Designing a minibinder against a UPF0102 protein

The site on the UPF0102 protein SAMN02745176_02246 posed a problem of mixed chemistry. Oily side chains lay close to lysines, arginines and acidic groups, so a binder had to cover hydrophobic surface without burying charges that had no partner.

Target sequence: MDNRILGEKGEKAAAEYLENKGYRIIERNYKCKLGEIDIIAADNDTIAFIEVKTRSSDNFGQPGEAVNYYKQRKIVQTALSYICDKNLFDWMSRFDVVEVITDNERIIDINLIKNAFEYSGKYGY

Starting binder, 64 residues: MKKNSKLKIKVKEEELDNGYKKIIIGYKFEGDERYTVIIIEYDDDDNEEIEEEEVTEEEVKKLI

Structure prediction before any mutation:
Amino acid sequence: MDNRILGEKGEKAAAEYLENKGYRIIERNYKCKLGEIDIIAADNDTIAFIEVKTRSSDNFGQPGEAVNYYKQRKIVQTALSYICDKNLFDWMSRFDVVEVITDNERIIDINLIKNAFEYSGKYGY
Amino acid sequence: MKKNSKLKIKVKEEELDNGYKKIIIGYKFEGDERYTVIIIEYDDDDNEEIEEEEVTEEEVKKLI
């Protein structure tokens, strides 16, 4: 399976998973001049900017790789632009990661990591 | 004790002589004293964050 097609399948599954968790999907595959965000969704009165990461089960026993610092900065920049463009200043916001685990191009597990990183330039914990 | 994520954001965009653009984004959480300022240069294909620093509210007003 093409990596692009597998990525699209993972993002669709992530969106469905988030809806089952009570999120309301606002945007998918948001792009602007500053970067990209896979999913933007409302979780009650908080706007979540969500990165979807696909991991093969062949890495069994290894923890999922964190979103690297460069990618975090692109997501933050894009989120700030989005908040301004959509006039969302009254909302709280955060950054989540959805990890999609595959085996032979089948999705076998999905994990949500809330508050995976922050706006600051420091690496988050 | 998670900090409230509501933000104050200021944005300024400038066009450079070479067709590149410069965007200055200042943001802070409500209640914080200082802004974080990010400066990005971009064109149709690429963007790069060239600076990030904390500044006073007075300083951000001079930038944005």
């Amino acid at each position: 399976m093409d990596n692009r097609i597998l990525g699209e399948k993972g993002e669709k599954a992530a969106a469905e998973y988030l809806e089952n968790k009570g999120y309301r999907i606002i945007e998918r595959n948001y792009k602007c001049k500053l970067g990209e965000i896979d999913i933007i969704a409302a979780d009650n009165d908080t706007i979540a900017f969500i990165e979807v990461k696909t991991r093969s089960s062949d890495n069994f026993g290894q923890p999922g790789e964190a979103v690297n610092y460069y990618k975090q900065r692109k997501i933050v920049q894009t989120a700030l632009s989005y908040i301004c463009d959509k006039n969302l200043f009254d909302w709280m916001s955060r950054f989540d990661v959805v990890e999609v685990i595959t085996d032979n191009e089948r999705i076998i597990d999905i994990n949500l990591i809330k508050n995976a990183f922050e706006y600051s330039g420091k690496y988050g914990y | 004790m998670k900090k409230n994520s509501k933000l104050k954001i200021k944005v300024k965009e400038e066009e450079l002589d070479n067709g590149y653009k410069k965007i200055i984004i200042g943001y802070k959480f409500e209640g914080d004293e200082r802004y974080t300022v990010i400066i990005i240069e971009y064109d149709d294909d690429d963007n790069e964050e060239i600076e990030e620093e904390e500044v006073t509210e007075e300083e951000v007003k001079k930038l944005i």

The structures and binding effects described here were computed estimates and would need confirming by experiment.

In the starting complex, the binder's first two strands covered a target patch formed by helical Leu80, Ile83 and Cys84 and the loop residues Phe89 and Tyr119. Its third and fourth strands reached target Lys33, Leu34, Arg73, Lys74 and Gln77, while its N-terminal loop lay near target Met92 and Ser93. Each mutant was made from the best design so far and compared with it.

Mutant 1 changed lysine 2 to proline and tyrosine 27 to leucine. Lys2, in the N-terminal loop, had rested against target Asn115. Tyr27, on the second strand, had touched target Leu80 and Tyr119 and hydrogen-bonded to the latter's backbone. Predicted affinity fell sharply, and the binder could not be placed reliably. Leucine cannot make that side-chain bond and proline restricts the backbone, so either could have been responsible.

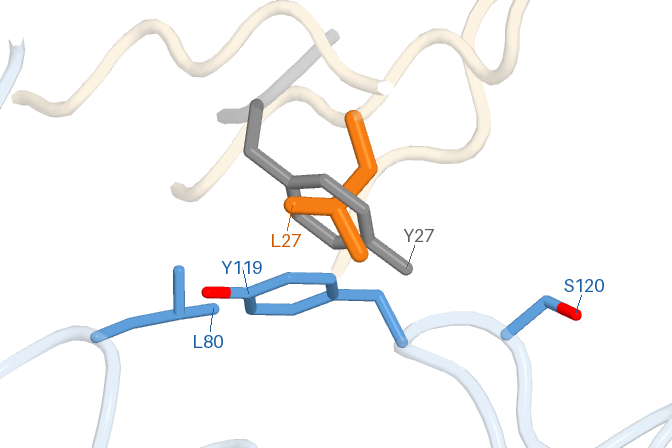
Tyrosine 27 to leucine near target Leu80, Tyr119 and Ser120, with the old side chain gray, the new one orange and target residues blue. The close-ups each come from a single predicted structure, whose polar contacts are dashed; the text follows the consensus of the predictions, so the two can differ.

Mutant 2 combined glutamate 13 to aspartate with asparagine 47 to phenylalanine. First-strand Glu13 had only grazed target Lys33, whereas fourth-strand Asn47 had hydrogen-bonded to target Lys74 and the backbone of Lys33 and Leu34. The pair was predicted to be very harmful. No dependable binding arrangement emerged, perhaps because a bulky ring fitted poorly among those polar groups.

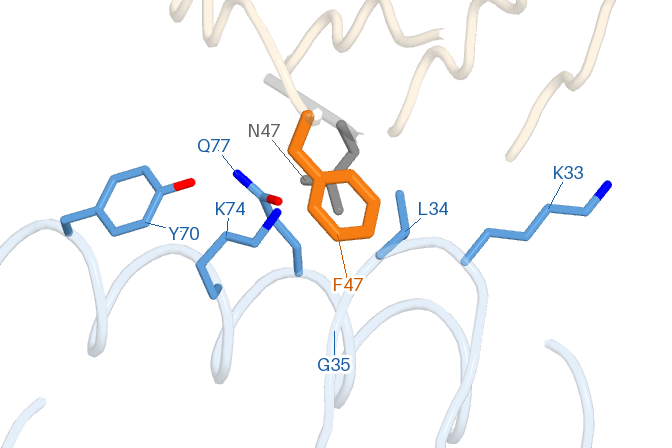
Asparagine 47 to phenylalanine near target Lys33, Leu34, Lys74 and Gln77.

Mutant 3 took lysine 2 to methionine and glutamate 49 to asparagine. Lys2 had touched target Asn115, and fourth-strand Glu49 had formed a salt bridge with target Arg73 and a hydrogen bond with Gln77. By the model, this mutant was far less likely to bind. The binder shifted, and neither new residue held a stable contact. Removing an acid opposite a basic helix was one plausible cause.

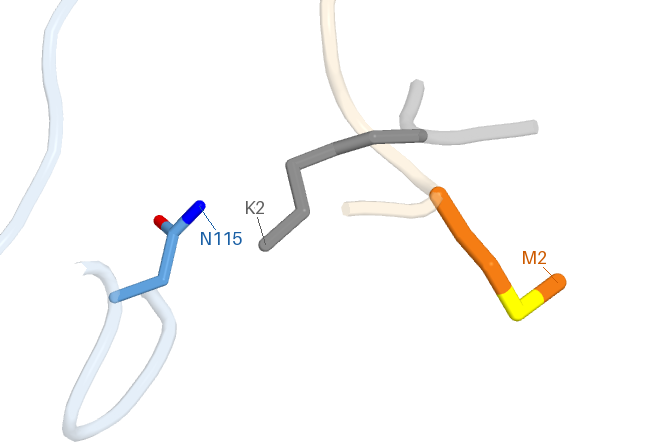
Lysine 2 to methionine near target Asn115.

Mutant 4 changed valine 11 to isoleucine and isoleucine 40 to histidine. First-strand Val11 had lain against target Cys84, and third-strand Ile40 against target Leu34 and Gln77. Together they were predicted to be harmless but brought no clear gain, so neither was kept. Ile11 touched target Ser81, His40 hydrogen-bonded to Gln77, and binder Asn47 lost several contacts. Gains and losses may have cancelled.

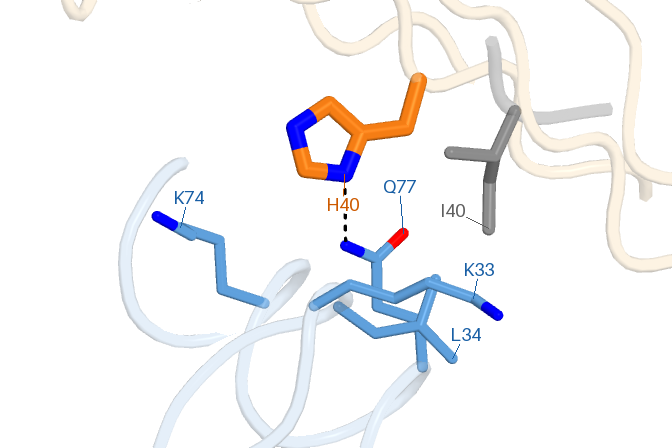
Isoleucine 40 to histidine near target Lys33, Leu34, Lys74 and Gln77.

Mutant 5 carried asparagine 4 to proline and leucine 7 to alanine. Asn4, in the loop, had touched target Met92, and Leu7, on the first strand, target Tyr119. These substitutions were expected to reduce affinity greatly, and no trustworthy complex resulted. Proline removes a backbone hydrogen-bond donor and alanine gives up most of leucine's hydrophobic surface, either of which might have loosened this end of the binder.

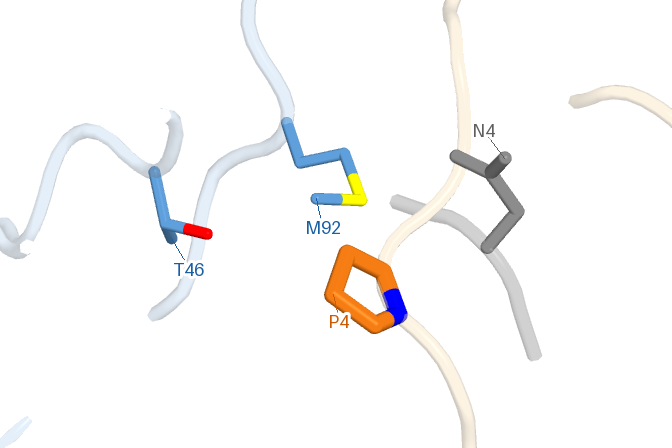
Asparagine 4 to proline near target Thr46 and Met92, with the mutant laid onto the earlier design's pose.

Mutant 6 changed lysine 6 to leucine and phenylalanine 29 to leucine. The loop residue Lys6 had contacted target Asp90 and Met92, and second-strand Phe29 had met target Tyr119. Predicted affinity fell. In a shifted complex, Leu6 reached target Leu80, Ile83 and Tyr119, and Leu29 still met Tyr119. However, binder Leu7 lost Tyr119 and binder Ile9 lost Ile83, suggesting that the new packing merely displaced existing contacts.

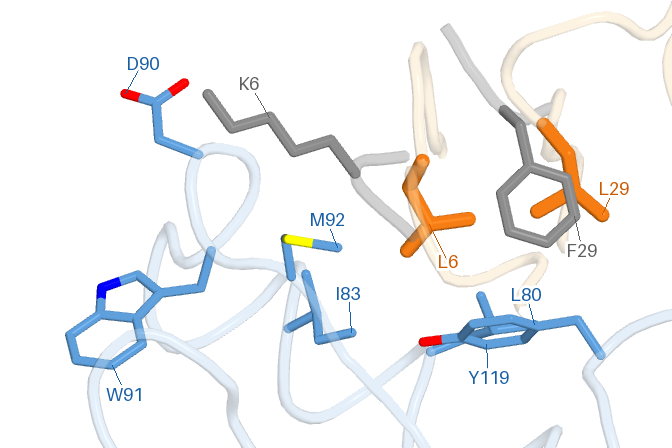
Lysine 6 to leucine and phenylalanine 29 to leucine, with target Leu80, Ile83, Asp90, Met92 and Tyr119.

Mutant 7 paired valine 11 to lysine with tyrosine 42 to phenylalanine. Val11 had touched target Cys84, and third-strand Tyr42 target Lys33. The pair was expected to enhance affinity, and both were carried forward in the best design so far. Lys11 kept Cys84 while adding a hydrogen bond to target Ser81 and a salt bridge to Asp85; Phe42 touched both Lys33 and Leu34. Binder Asp46 and Glu48 also paired with target Lys33 and Lys74, respectively, as Asn47 lost contacts. Lysine's oily stem and charged tip seemed suited to the edge of the hydrophobic patch, although its share of the gain was not isolated.

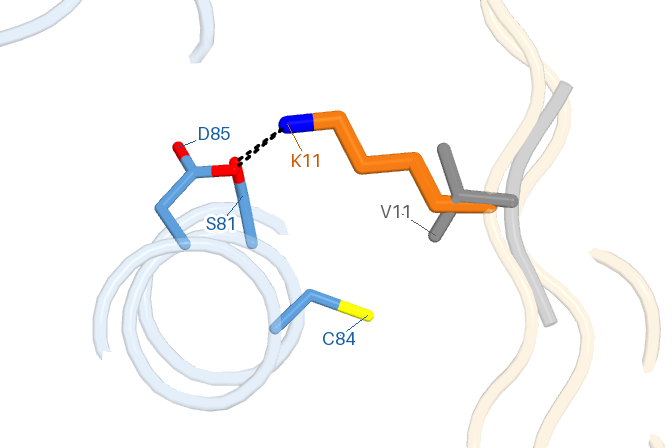
Valine 11 to lysine beside target Ser81, Cys84 and Asp85.

Mutant 8 changed tyrosine 27 to phenylalanine and glutamate 52 to asparagine. Tyr27 had combined packing on target Leu80 and Tyr119 with its bond to the Tyr119 backbone, and fourth-strand Glu52 had formed a salt bridge with target Arg73. The model made this mutant less likely to bind. Phe27 preserved the packing without the bond, and Asn52 only brushed Arg73. Either lost polar interaction could have explained the decline.

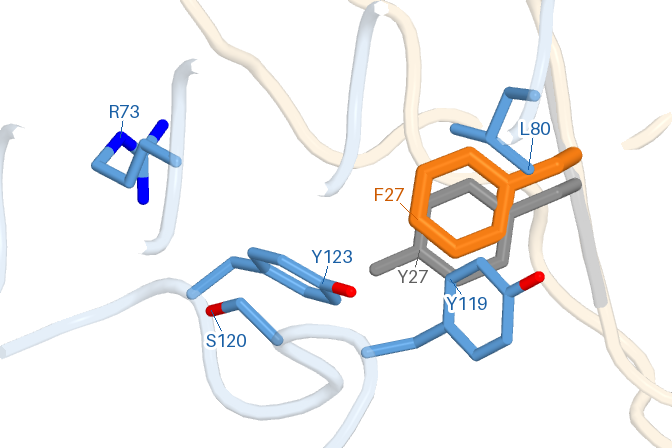
Tyrosine 27 to phenylalanine near target Arg73, Leu80 and Tyr119.

Mutant 9 took lysine 6 to arginine and isoleucine 40 to glutamine. Lys6 had leaned on target Asp90, and Ile40 on target Leu34 and Gln77. The combination was predicted to be harmful. Arg6 hydrogen-bonded to the Asp90 backbone, and Gln40 bonded to Gln77 while still touching Leu34. These contacts did not explain the loss, although new hydrogen bonds often only replace those made with water.

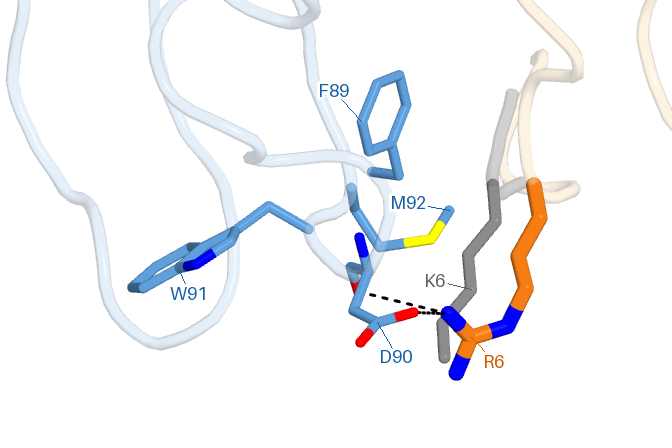
Lysine 6 to arginine near target Phe89, Asp90, Trp91 and Met92.

Mutant 10 changed isoleucine 9 to leucine and isoleucine 40 to valine. First-strand Ile9 had sat among target Leu80, Ile83, Cys84 and Phe89, and Ile40 against target Leu34 and Gln77. Predicted affinity rose, and this became the best design so far, with both substitutions retained. Leu9 kept the same partners and Val40 kept only Leu34. Although some packing on target Tyr119 was lost, binder Met1 now touched target Met92 and Arg94 and bonded through its backbone to Asn115. Small changes in hydrophobic shape may have let the N-terminal loop settle more closely.

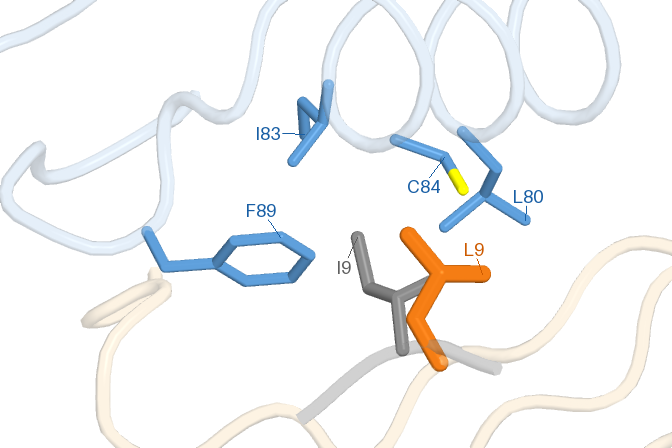
Isoleucine 9 to leucine among target Leu80, Ile83, Cys84 and Phe89.

Mutant 11 combined asparagine 4 to valine with glutamate 54 to asparagine. In the best design so far, Asn4 had hydrogen-bonded to target Ser93 and the backbone of Leu88 and Trp91, and packed against Phe89 and Trp91. Fourth-strand Glu54 had no lasting target contact. A large fall in predicted affinity followed. The binder moved, Val4 touched only target Met92, and binder Met1 lost its contacts. The missing asparagine amide was the likelier cause.

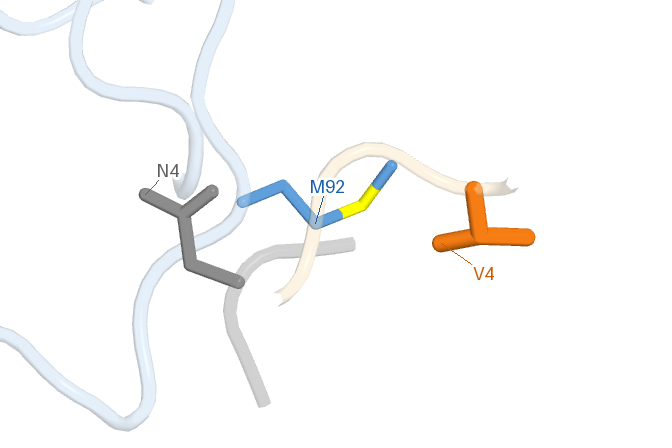
Asparagine 4 to valine near target Met92, with the old binder laid onto the new pose.

Mutant 12 changed asparagine 4 to histidine and aspartate 46 to tyrosine. Asn4 had held its hydrogen-bond network, while fourth-strand Asp46 by then only skimmed target Lys33. This mutant was much less likely to bind, by the model. The complex rearranged, leaving His4 against target Met92, Tyr46 without a stable partner and binder Met1 detached. Although polar, histidine apparently could not reproduce asparagine's bonding geometry.

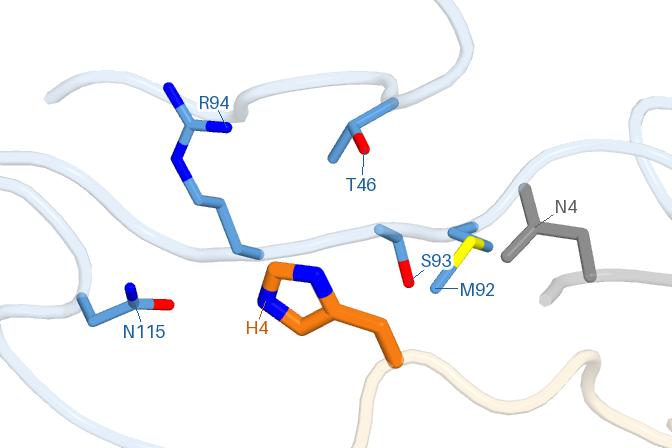
Asparagine 4 to histidine near target Met92, Ser93 and Arg94, with the old binder laid onto the new pose.

Mutant 13 carried tyrosine 27 to glutamine and phenylalanine 29 to tyrosine. Tyr27 had covered target Leu80 and hydrogen-bonded to Arg73 and the Tyr119 backbone, while Phe29 had rested on Tyr119. The substitutions were expected to reduce affinity severely, and the binder's position became uncertain. Glutamine can hydrogen-bond but probably lacked the ring's reach and packing surface; the added hydroxyl at 29 may also have interfered.

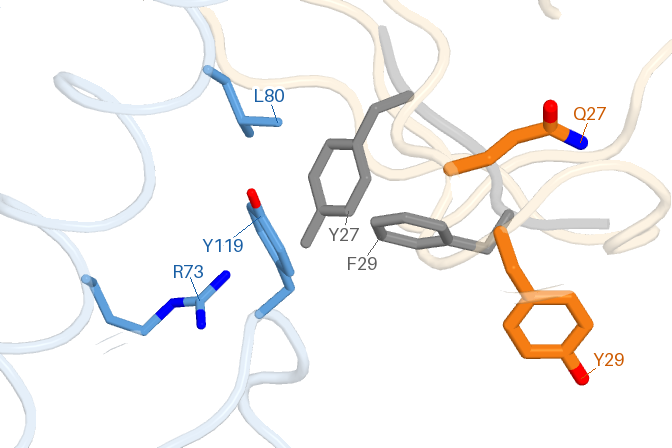
Tyrosine 27 to glutamine and phenylalanine 29 to tyrosine near target Arg73, Leu80 and Tyr119, with the mutant laid onto the earlier design's pose.

Mutant 14 changed glutamate 48 to alanine and glutamate 52 to aspartate. These fourth-strand acids had formed salt bridges with target Lys74 and Arg73, respectively. Predicted affinity dropped steeply. Ala48 only grazed target Tyr70, Asp52 kept its bridge, and binder Met1 lost part of its hold. Losing the Lys74 pairing seemed the simplest explanation, though the shorter acid may also have pulled the binder out of position.

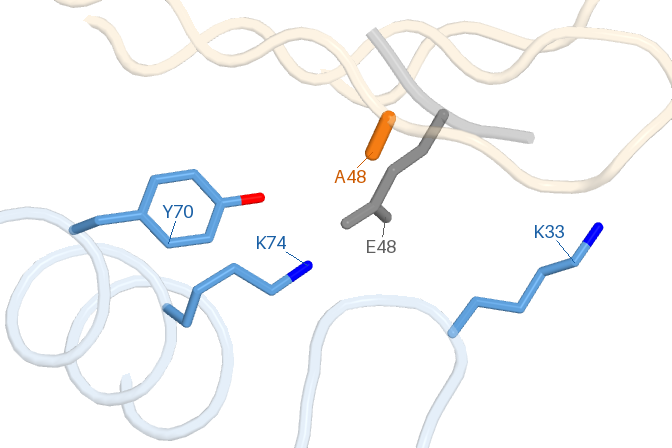
Glutamate 48 to alanine near target Lys33, Tyr70 and Lys74.

Mutant 15 took methionine 1 to tyrosine and asparagine 4 to aspartate. Met1 had contacted target Met92, Arg94 and Asn115, and Asn4 had bonded to target Leu88, Trp91 and Ser93. The pair was predicted to be strongly harmful. The binder shifted, Tyr1 found no steady partner, Asp4 made only glancing contacts, and binder Lys2 lost its bond to Ser93. Aspartate's side chain cannot donate hydrogen bonds to backbone carbonyls, which may have combined with tyrosine's bulk to unseat the loop.

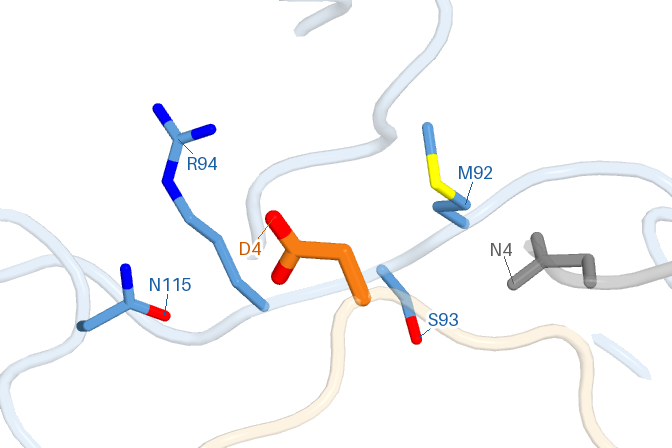
Asparagine 4 to aspartate near target Met92, Ser93, Arg94 and Asn115, with the old binder laid onto the new pose.

Mutant 16 paired tyrosine 27 to leucine with glutamate 48 to alanine. Tyr27 had linked target Arg73, Leu80 and Tyr119, and Glu48 had paired with target Lys74. By the model, binding became far less likely, with no credible placement of the binder. Each substitution had already appeared in a mutant with much lower predicted affinity, consistent with both original side chains mattering.

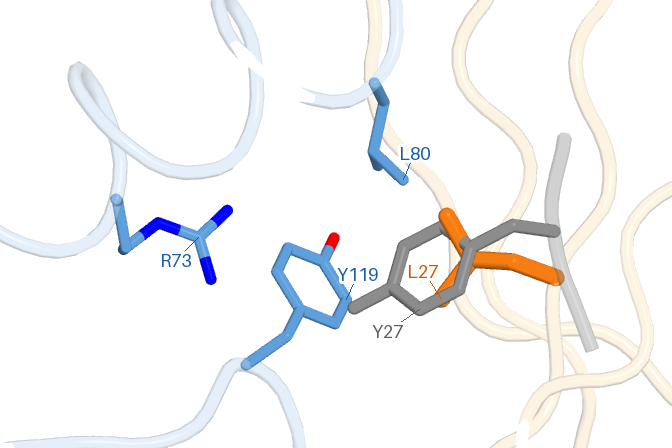
Tyrosine 27 to leucine near target Arg73, Leu80 and Tyr119.

Mutant 17 changed lysine 2 to leucine and isoleucine 38 to valine. Lys2 had touched target Tyr119 and made a backbone-to-backbone bond with Ser93, and third-strand Ile38 had met target Gln77. Predicted affinity fell a long way. Both new residues kept those contacts, so the cause was not evident locally. Binder Ile23 lost target Leu34, Ile25 lost Leu80 and Tyr27 lost its bond to Tyr119, hinting at disturbed packing across the sheet.

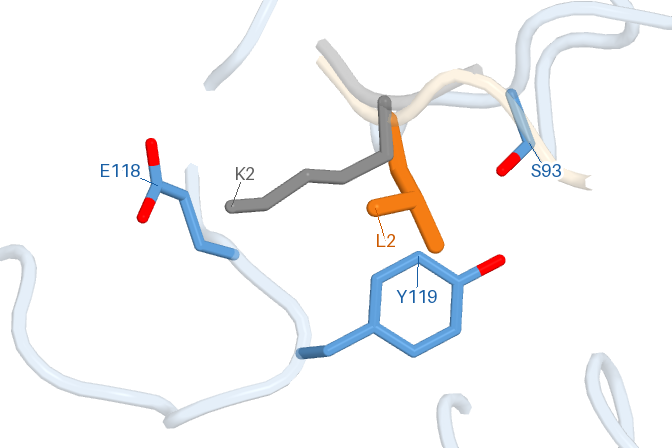
Lysine 2 to leucine near target Ser93, Glu118 and Tyr119.

The best design overall was mutant 10, which carried isoleucine 9 to leucine, valine 11 to lysine, isoleucine 40 to valine and tyrosine 42 to phenylalanine. Its predicted affinity was far above that of the start, and its interface was modelled with confidence.

Final sequence: MKKNSKLKLKKKEEELDNGYKKIIIGYKFEGDERYTVIIVEFDDDDNEEIEEEEVTEEEVKKLI

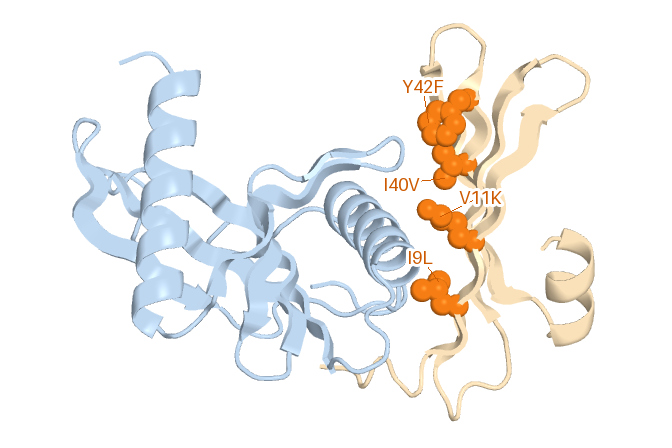
The whole final complex, with the target pale blue, the binder pale orange and side chains that differ from the start as orange spheres.

Because substitutions came in pairs, preferences at single positions remained inferences. The predictions favored a hydrophobic center, with binder Leu9 among target Leu80, Ile83, Cys84 and Phe89, supported by Leu7 and Ile25 on Leu80. Binder Ile23, Val40 and Phe42 supplied nonpolar cover for the target's Lys33 and Leu34 loop. At position 27 they favored tyrosine, offering a ring for target Leu80 and a hydroxyl for the Tyr119 backbone, with Phe29 alongside.

Around that center, the predictions favored complementary charges: binder Lys11 facing target Asp85, and binder Glu48 and Glu52 facing target Lys74 and Arg73. They also favored an N-terminal loop that kept Met1, Lys2 and Asn4, with the small amide of Asn4 bonding to target Leu88, Trp91 and Ser93. By the same predictions, the changes to avoid were replacing binder Asn4 or Tyr27, neutralizing the acids opposite the basic helix, and putting proline or hydrophobic side chains in place of the loop's lysines.